Side-chain substitutions in a minibinder directed at a plant UBN2 domain

The target was a UBN2 domain-containing protein from flowering plants (Mesangiospermae), possibly a single domain of it. The site was a largely helical surface rich in methionine and other nonpolar residues, with several basic side chains among them.

Target sequence: MFNGLNFSDWCEQIQFHLGVMGLDLSLRVEKLATITDTSNDDEKNIHDAWEKSNRLSLMFMRMSVANNIKFALPHTESAKKFMKFVGERSQTTDKSLAGTLMATLTTMKFDGM

Starting 80-residue binder: PPSSSRAEADEKRREILRFLREYREHAEVVLRRRRRRRRDDDDDDDDDDDDDRDDRLERLILFHLPFTERIAQQQLNALQ

A model of the two together, with the target as the first chain:
């Protein structure tokens, strides 16, 4: 579960999970041309595989991010962009991690240390 | 609560159920392909060589499926 403090672990687990399950196609290959009436069966199958990879990996990543973080991210239907947005937020969170820890320590002091 | 809030919950439930169905089907396809490759590509399919690594990958897939199903079920429960 991504909570803003463990992006490196989250990212590693997500990439491992998607690689094991064979769902990383949409992260490695950009979406190709839209299916047309002239598309053959191979092109339709590749398109369907990419769409499935994108849909499943995106949903998996959304479920693995805490709601308060997920709602702060830009909306996207791209699994690749979603992972990019989580990484960008992690870089900002890393810079403010010391501030977050200090606030947590201050709260613990008030709880009767 | 507005009816749009109920419509959003129904849509999310539908998305999660669709995800579960497709994820399970995908996992079975991946498992079938790995088992088929082992039967077709191995010499006698009974050696003590690197087949242990392929068995570990299959066990990892079988571990990841229930984990993902549990996360999705928690999301479904939160919508009730």
């Amino acid at each position: 579960m991504f909570n803003g403090l463990n992006f490196s672990d989250w990212c590693e687990q997500i990439q491992f999970h998607l690689g094991v399950m064979g769902l990383d196609l949409s992260l490695r290959v950009e979406k190709l041309a839209t299916i047309t009436d002239t598309s053959n069966d191979d092109e339709k199958n590749i398109h369907d595989a990419w769409e499935k990879s994108n849909r499943l990996s995106l949903m998996f990543m959304r479920m693995s991010v805490a709601n308060n973080i997920k709602f702060a991210l830009p909306h996207t239907e791209s699994a690749k962009k979603f992972m990019k947005f989580v990484g960008e937020r992690s870089q900002t969170t890393d810079k403010s991690l010391a501030g977050t820890l200090m606030a947590t320590l201050t709260t613990m002091k008030f709880d009767g240390m | 609560p507005p009816s749009s809030s109920r419509a959003e919950a129904d849509e999310k439930r539908r998305e999660i159920l669709r995800f579960l169905r497709e994820y399970r089907e995908h996992a079975e396809v991946v498992l079938r392909r790995r088992r088929r490759r082992r039967r077709d590509d191995d010499d006698d399919d009974d050696d003590d060589d690197d087949d242990d690594r392929d068995d570990r990958l299959e066990r990892l897939i079988l571990f990841h499926l229930p984990f993902t199903e549990r996360i999705a079920q928690q999301q479904l429960n939160a919508l009730q």

Two binder helices met the site. Helix 1 lay against target Met21, Leu23 and the stretch from Arg55 to Met63, while helix 2 reached target Phe16, His17, Val20, Met21, Phe60 and Met63. All structures and binding effects described here were computed, and none was measured. Each trial altered the parent sequence, meaning the best design up to that point.

Trial 1. With I61V+F63Q, the binder was predicted to grip the target better. In helix 2, Ile61 had touched target Val20 and Met21, and the shorter valine kept only Met21. Binder position 63 had no stable contact as phenylalanine or glutamine. The contacts did not explain the gain, and neither substitution could be credited alone. Both entered the parent sequence.

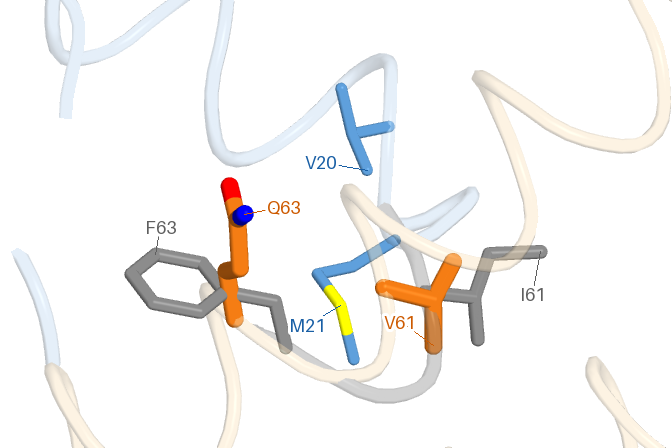
I61V+F63Q near target Val20 and Met21, with old side chains in gray, new ones in orange and target residues in blue. Here and below, any dashes link polar atoms that lie close in one sampled model; the description keeps to bonds found in a majority of the models.

Trial 2. Under E15K+F19H, predicted affinity went down sharply. In helix 1, Glu15 had rested on target Met59, and Phe19 on target Leu56, Met59, Phe60 and Met63. The variant could not be placed reliably on the target. Histidine is probably too polar for that oily patch, although the charge reversal at binder position 15 may also have contributed. The pair was discarded.

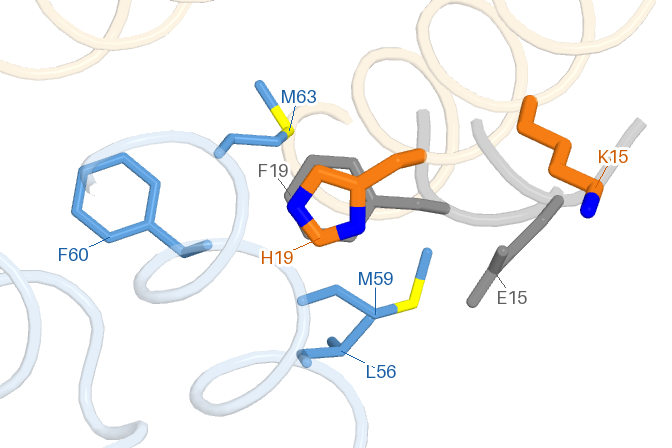
E15K+F19H with target Leu56, Met59, Phe60 and Met63.

Trial 3. Engineered into the parent sequence, F19L greatly loosened modelled binding. No dependable bound arrangement replaced the contacts of binder Phe19 with target Leu56, Met59, Phe60 and Met63. Since leucine is also hydrophobic, the patch seemed to need the size or flat face of the ring as well. Phe19 stayed.

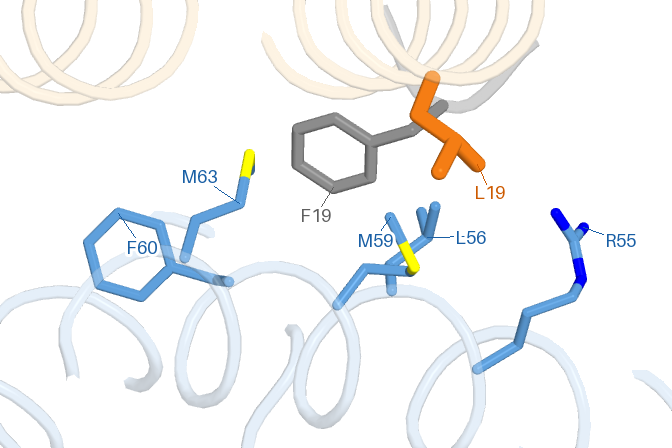
F19L with target Arg55, Leu56, Met59, Phe60 and Met63.

Trial 4. As a result of Y23P+L60I, computed affinity decreased steeply. Binder Tyr23 had hydrogen-bonded to target His17 and leaned on target Met21 and Leu23, while binder Leu60 had covered target Phe16 and Val20. The variant's position was uncertain. Proline cannot supply that hydrogen bond and tends to break helices, making it the likelier cause, but isoleucine was not tested separately. Neither was kept.

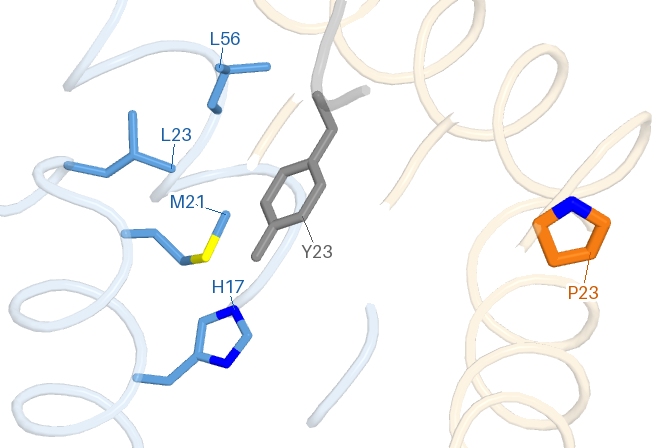
Y23P, with the variant superposed on the earlier design's pose, beside target His17, Met21, Leu23 and Leu56.

Trial 5. With E22L+I71T, the binder was expected to grip the target far worse. Glu22 in helix 1 had formed a salt bridge with target Arg55 and touched target Leu56, and Ile71 in helix 2 had met target Met63. No credible complex emerged. Losing the charge pair, or putting a small polar residue against methionine, could each have been responsible. The parent sequence was retained.

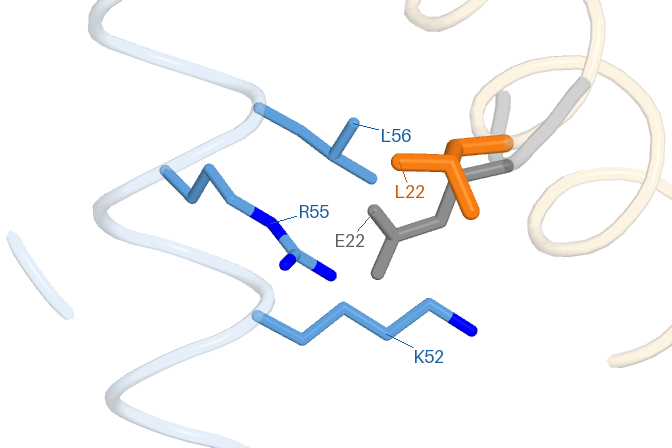
E22L with target Lys52, Arg55 and Leu56.

Trial 6. Under I16K+I71M, modelled affinity fell a long way. Binder Lys16 still touched target Met59, as isoleucine had, but brought a positive charge near target Lys70. Binder Met71 extended beyond target Met63 to Phe60, Ser64 and Met108. Despite this and some added contacts elsewhere, binder Tyr23 and Thr68 both lost their hydrogen bonds to target His17. Repulsion and the lost bonds plausibly outweighed the wider packing, and the pair was dropped.

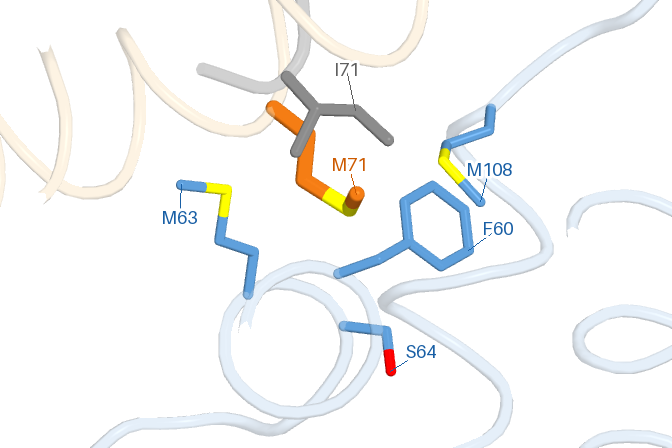
I71M with target Phe60, Met63, Ser64 and Met108.

Trial 7. Introduced into the parent sequence, K12W+R34L tightened predicted binding. Lys12 in helix 1 had sat close to the like-charged target Lys70. Tryptophan removed that repulsion and spread over target Met59, Arg62 and Met63, a good match for a broad ring. Binder Arg34 had only grazed target Val20, and Leu34 made no lasting contact. Binder Ile16 also reached target Met63 and binder Gln75 bonded to its backbone, while binder His64 left target Met21. Tryptophan was the more likely contributor, though it was not isolated. Both substitutions were carried forward.

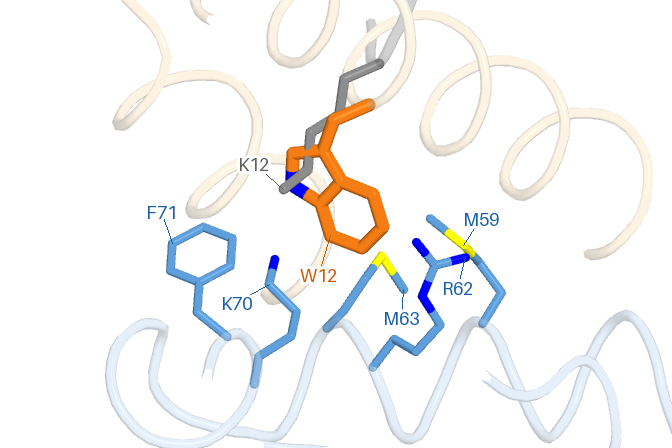
K12W with target Met59, Arg62, Met63, Lys70 and Phe71.

Trial 8. Following F67M, computed affinity held. Phe67 in helix 2 had touched target His17 and Met108, whereas methionine found no consistent partner. Binder His64 regained target Met21. Either the ring added little or that recovered contact offset its loss. The substitution was not adopted.

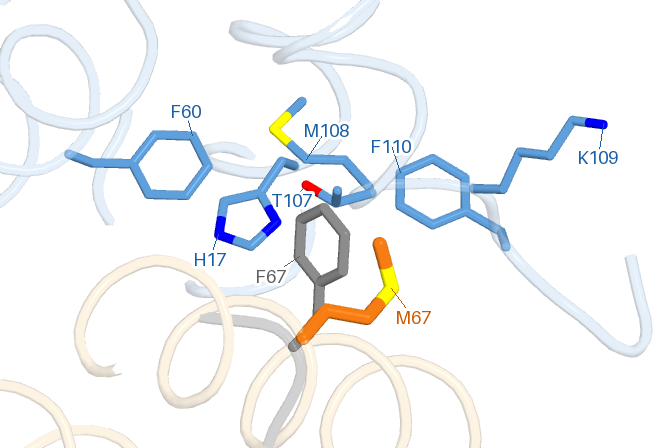
F67M with target His17, Phe60, Met108 and Phe110.

Trial 9. With S4L, the binder was predicted to grip the target better. Ser4, in a loop near the binder's N terminus, had made no regular contact. Leucine settled against target Phe71, and binder His64 again met target Met21. Covering an aromatic ring with a nonpolar side chain probably extended the hydrophobic interface. S4L joined the parent sequence.

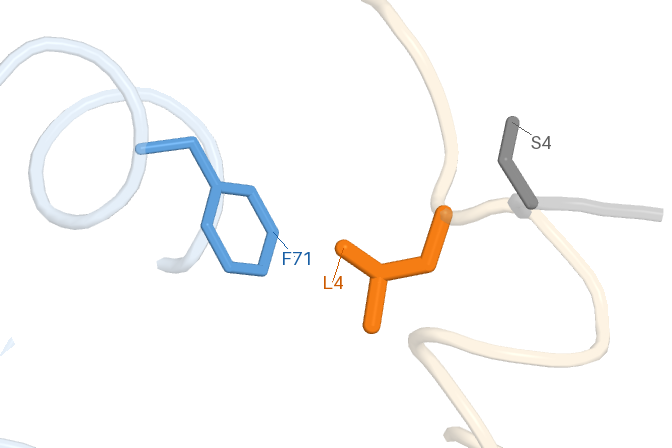
S4L beside target Phe71, with the old binder superposed on the new pose.

Trial 10. Under E15W, expected affinity went down markedly. In this parent sequence, binder Glu15 both touched target Met59 and formed a salt bridge with target Arg62. Tryptophan kept only the Met59 contact. Nearby, binder Trp12 lost target Met63, binder Glu22 lost target Leu56, and binder Arg18 came close to the like-charged target Arg55. The position appeared to need an acid more than bulk, consistent with the lysine variant in trial 2. Glu15 was retained.

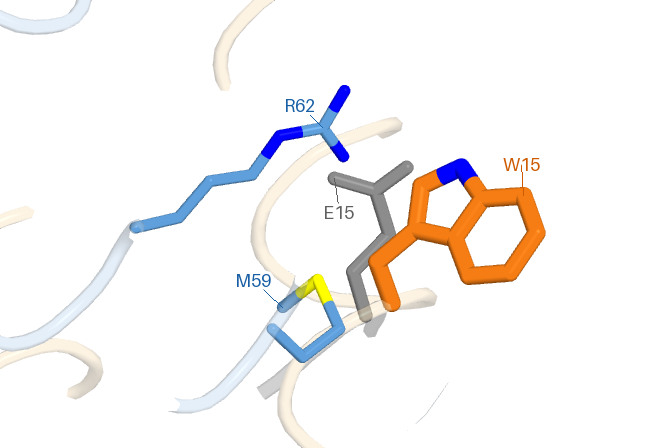
E15W with target Met59 and Arg62.

Trial 11. Engineered into the parent sequence, E11A+V30R roughly preserved modelled binding. Binder position 11 had no persistent contact before or after. Val30 in helix 1 had just brushed target Met21, whereas arginine hydrogen-bonded to the backbone of target Gly19 and Val20 and lay along target Met21 and Gly22. Binder Val61 gained target Val20, but binder Ile71 lost target Met63 and binder Gln75 lost its backbone bond there. Gains and losses may have cancelled, and the pair was set aside.

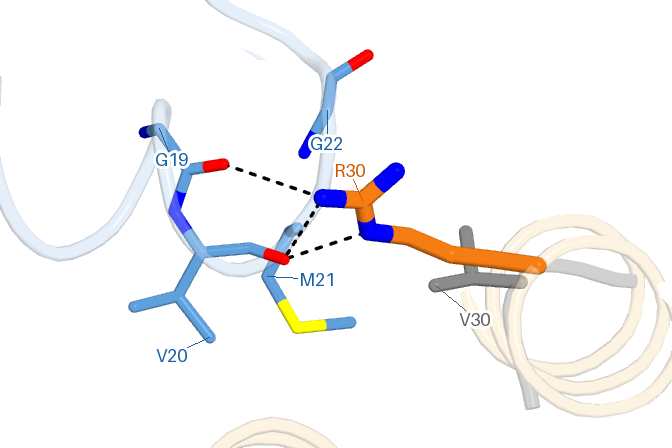
V30R with target Gly19, Val20, Met21 and Gly22.

Trial 12. As a result of V30R+H64L, predicted affinity decreased greatly. His64 in helix 2 had hydrogen-bonded to target His17 amid target Phe16, Val20, Met21, Met108 and Phe110, while binder Val30 had been marginal. The variant had no trustworthy placement. Leucine cannot make that hydrogen bond, but the pairing left its share of the loss unresolved. Neither substitution was kept.

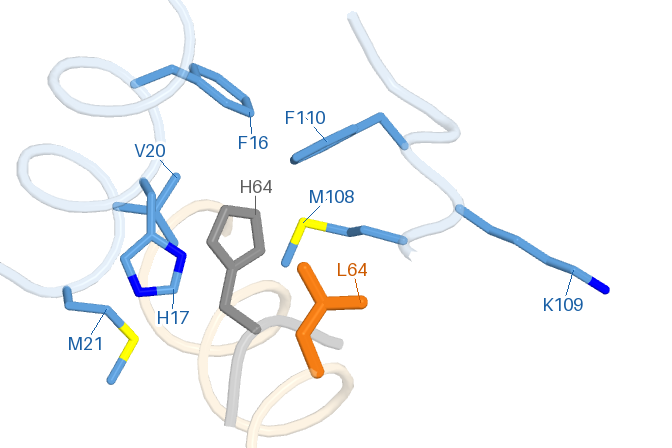
H64L, with the variant superposed on the earlier design's pose, among target Phe16, His17, Val20, Met21, Met108 and Phe110.

Trial 13. With V61I+H64L, the binder was computed to grip the target about the same. Binder Ile61 touched target Met21, as valine had. Binder Leu64 gave up the hydrogen bond and target Phe16 and Met108, but still met target His17, Val20, Met21 and Phe110. Binder Leu60 gained target Met113. The histidine was therefore replaceable in this setting. Because V30R and H64L were each tolerated with another partner, the loss in trial 12 seemed to depend on the combination, for reasons the contacts did not reveal. The parent sequence stood.

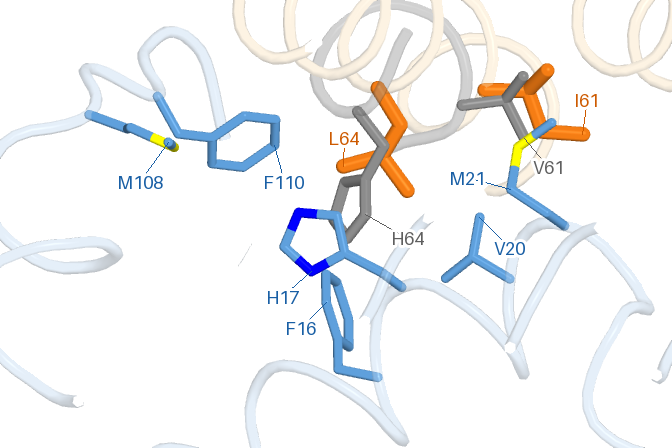
V61I+H64L with target Phe16, His17, Val20, Met21, Met108 and Phe110.

Trial 14. Under E22W+F67T, modelled affinity dropped severely. Binder Glu22 had paired with target Arg55 and touched target Leu56, and binder Phe67 had by then been resting on target Phe60, Thr104, Leu105 and Met108. No well-defined complex was obtained. As methionine had been tolerated at position 67, suspicion fell on the lost salt bridge, as in trial 5, although threonine is smaller and less suited to a helix. The pair was rejected.

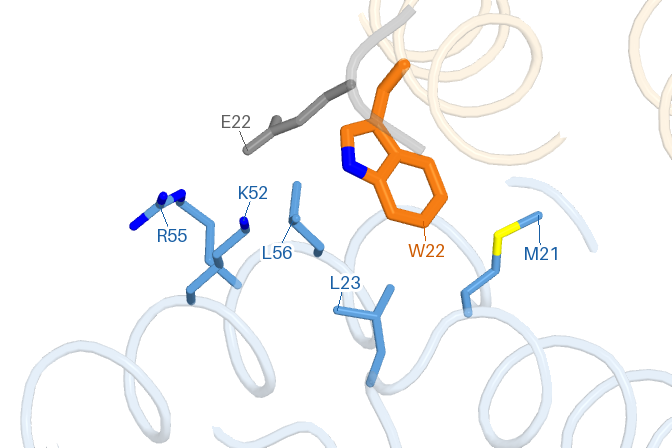
E22W with target Lys52, Arg55 and Leu56.

Trial 15. Placed in the parent sequence, L57Q+F67Y left predicted binding about level. Leu57 in helix 2 had lacked a stable partner, and glutamine hydrogen-bonded to the backbone of target Val20. Binder Tyr67 only skimmed target Met108, abandoning target Phe60, Thr104 and Leu105. The new bond may have compensated, or the ring's packing may have mattered little, as trial 8 suggested. Neither substitution was carried forward.

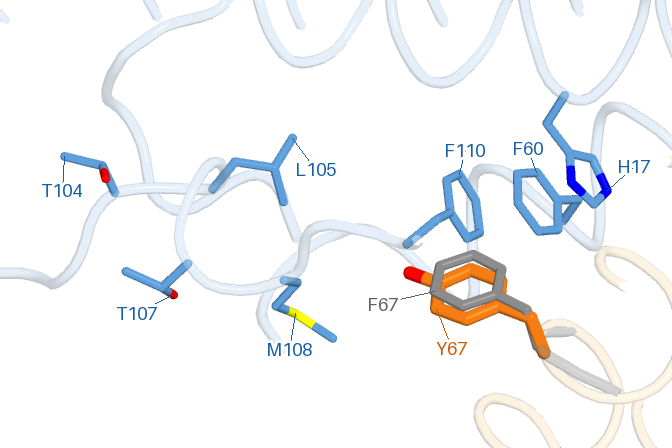
F67Y with target Phe60, Thr104, Leu105 and Met108.

Trial 16. As a result of F19Y+I71Y, computed affinity decreased sharply. Binder Tyr19 kept target Leu56, Met59 and Met63 and added Phe60. Binder Tyr71 kept target Met63 and Thr104, lost Phe60 and bonded to the Met63 backbone, which binder Gln75 ceased to do. Binder Tyr23 lost target Leu23, and binder His64 lost target Met21. The larger, hydroxyl-bearing side chains may have pushed their neighbours out of place, but their effects could not be separated. Both were discarded.

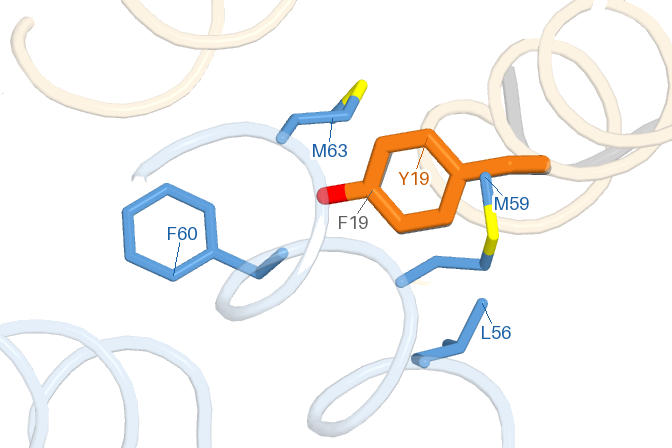
F19Y with target Leu56, Met59, Phe60 and Met63.

The best design overall came from trial 9 and carried S4L+K12W+R34L+I61V+F63Q. It was predicted to bind far better than the starting binder, with a confidently modelled interface.

Final sequence: PPSLSRAEADEWRREILRFLREYREHAEVVLRRLRRRRRDDDDDDDDDDDDDRDDRLERLVLQHLPFTERIAQQQLNALQ

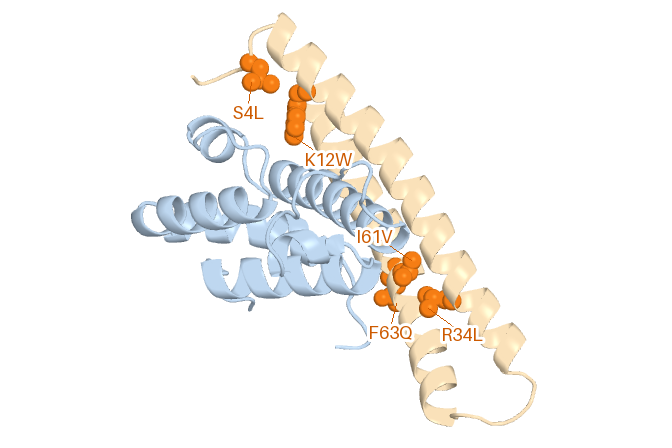
The final complex, with the target in pale blue, the binder in pale orange and side chains differing from the start as orange spheres.

The predictions favored nonpolar cover for the target surface formed by Leu56, Met59, Phe60 and Met63. Phenylalanine at binder position 19 was central, and even leucine was a poor substitute. It was accompanied by tryptophan at 12 and isoleucine at 16 and 71, with leucine at 4 extending the cover to target Phe71. Glutamates at binder positions 15 and 22 matched target Arg62 and Arg55. The evidence was direct for positions 4, 15 and 19, and came from paired substitutions for the others.

Around target His17, Val20 and Met21, the favored design combined hydrogen bonds from binder Tyr23, His26, His64 and Thr68 with aliphatic packing from binder Leu60 and Val61. Position 64 accepted leucine in one context, and position 67 tolerated methionine or, alongside L57Q, tyrosine. The predictions argued against positive charge near target Lys70, removal of either glutamate, proline within helix 1 and, less directly, replacement of binder Ile71. Added contacts brought no predicted benefit when established ones were lost in exchange.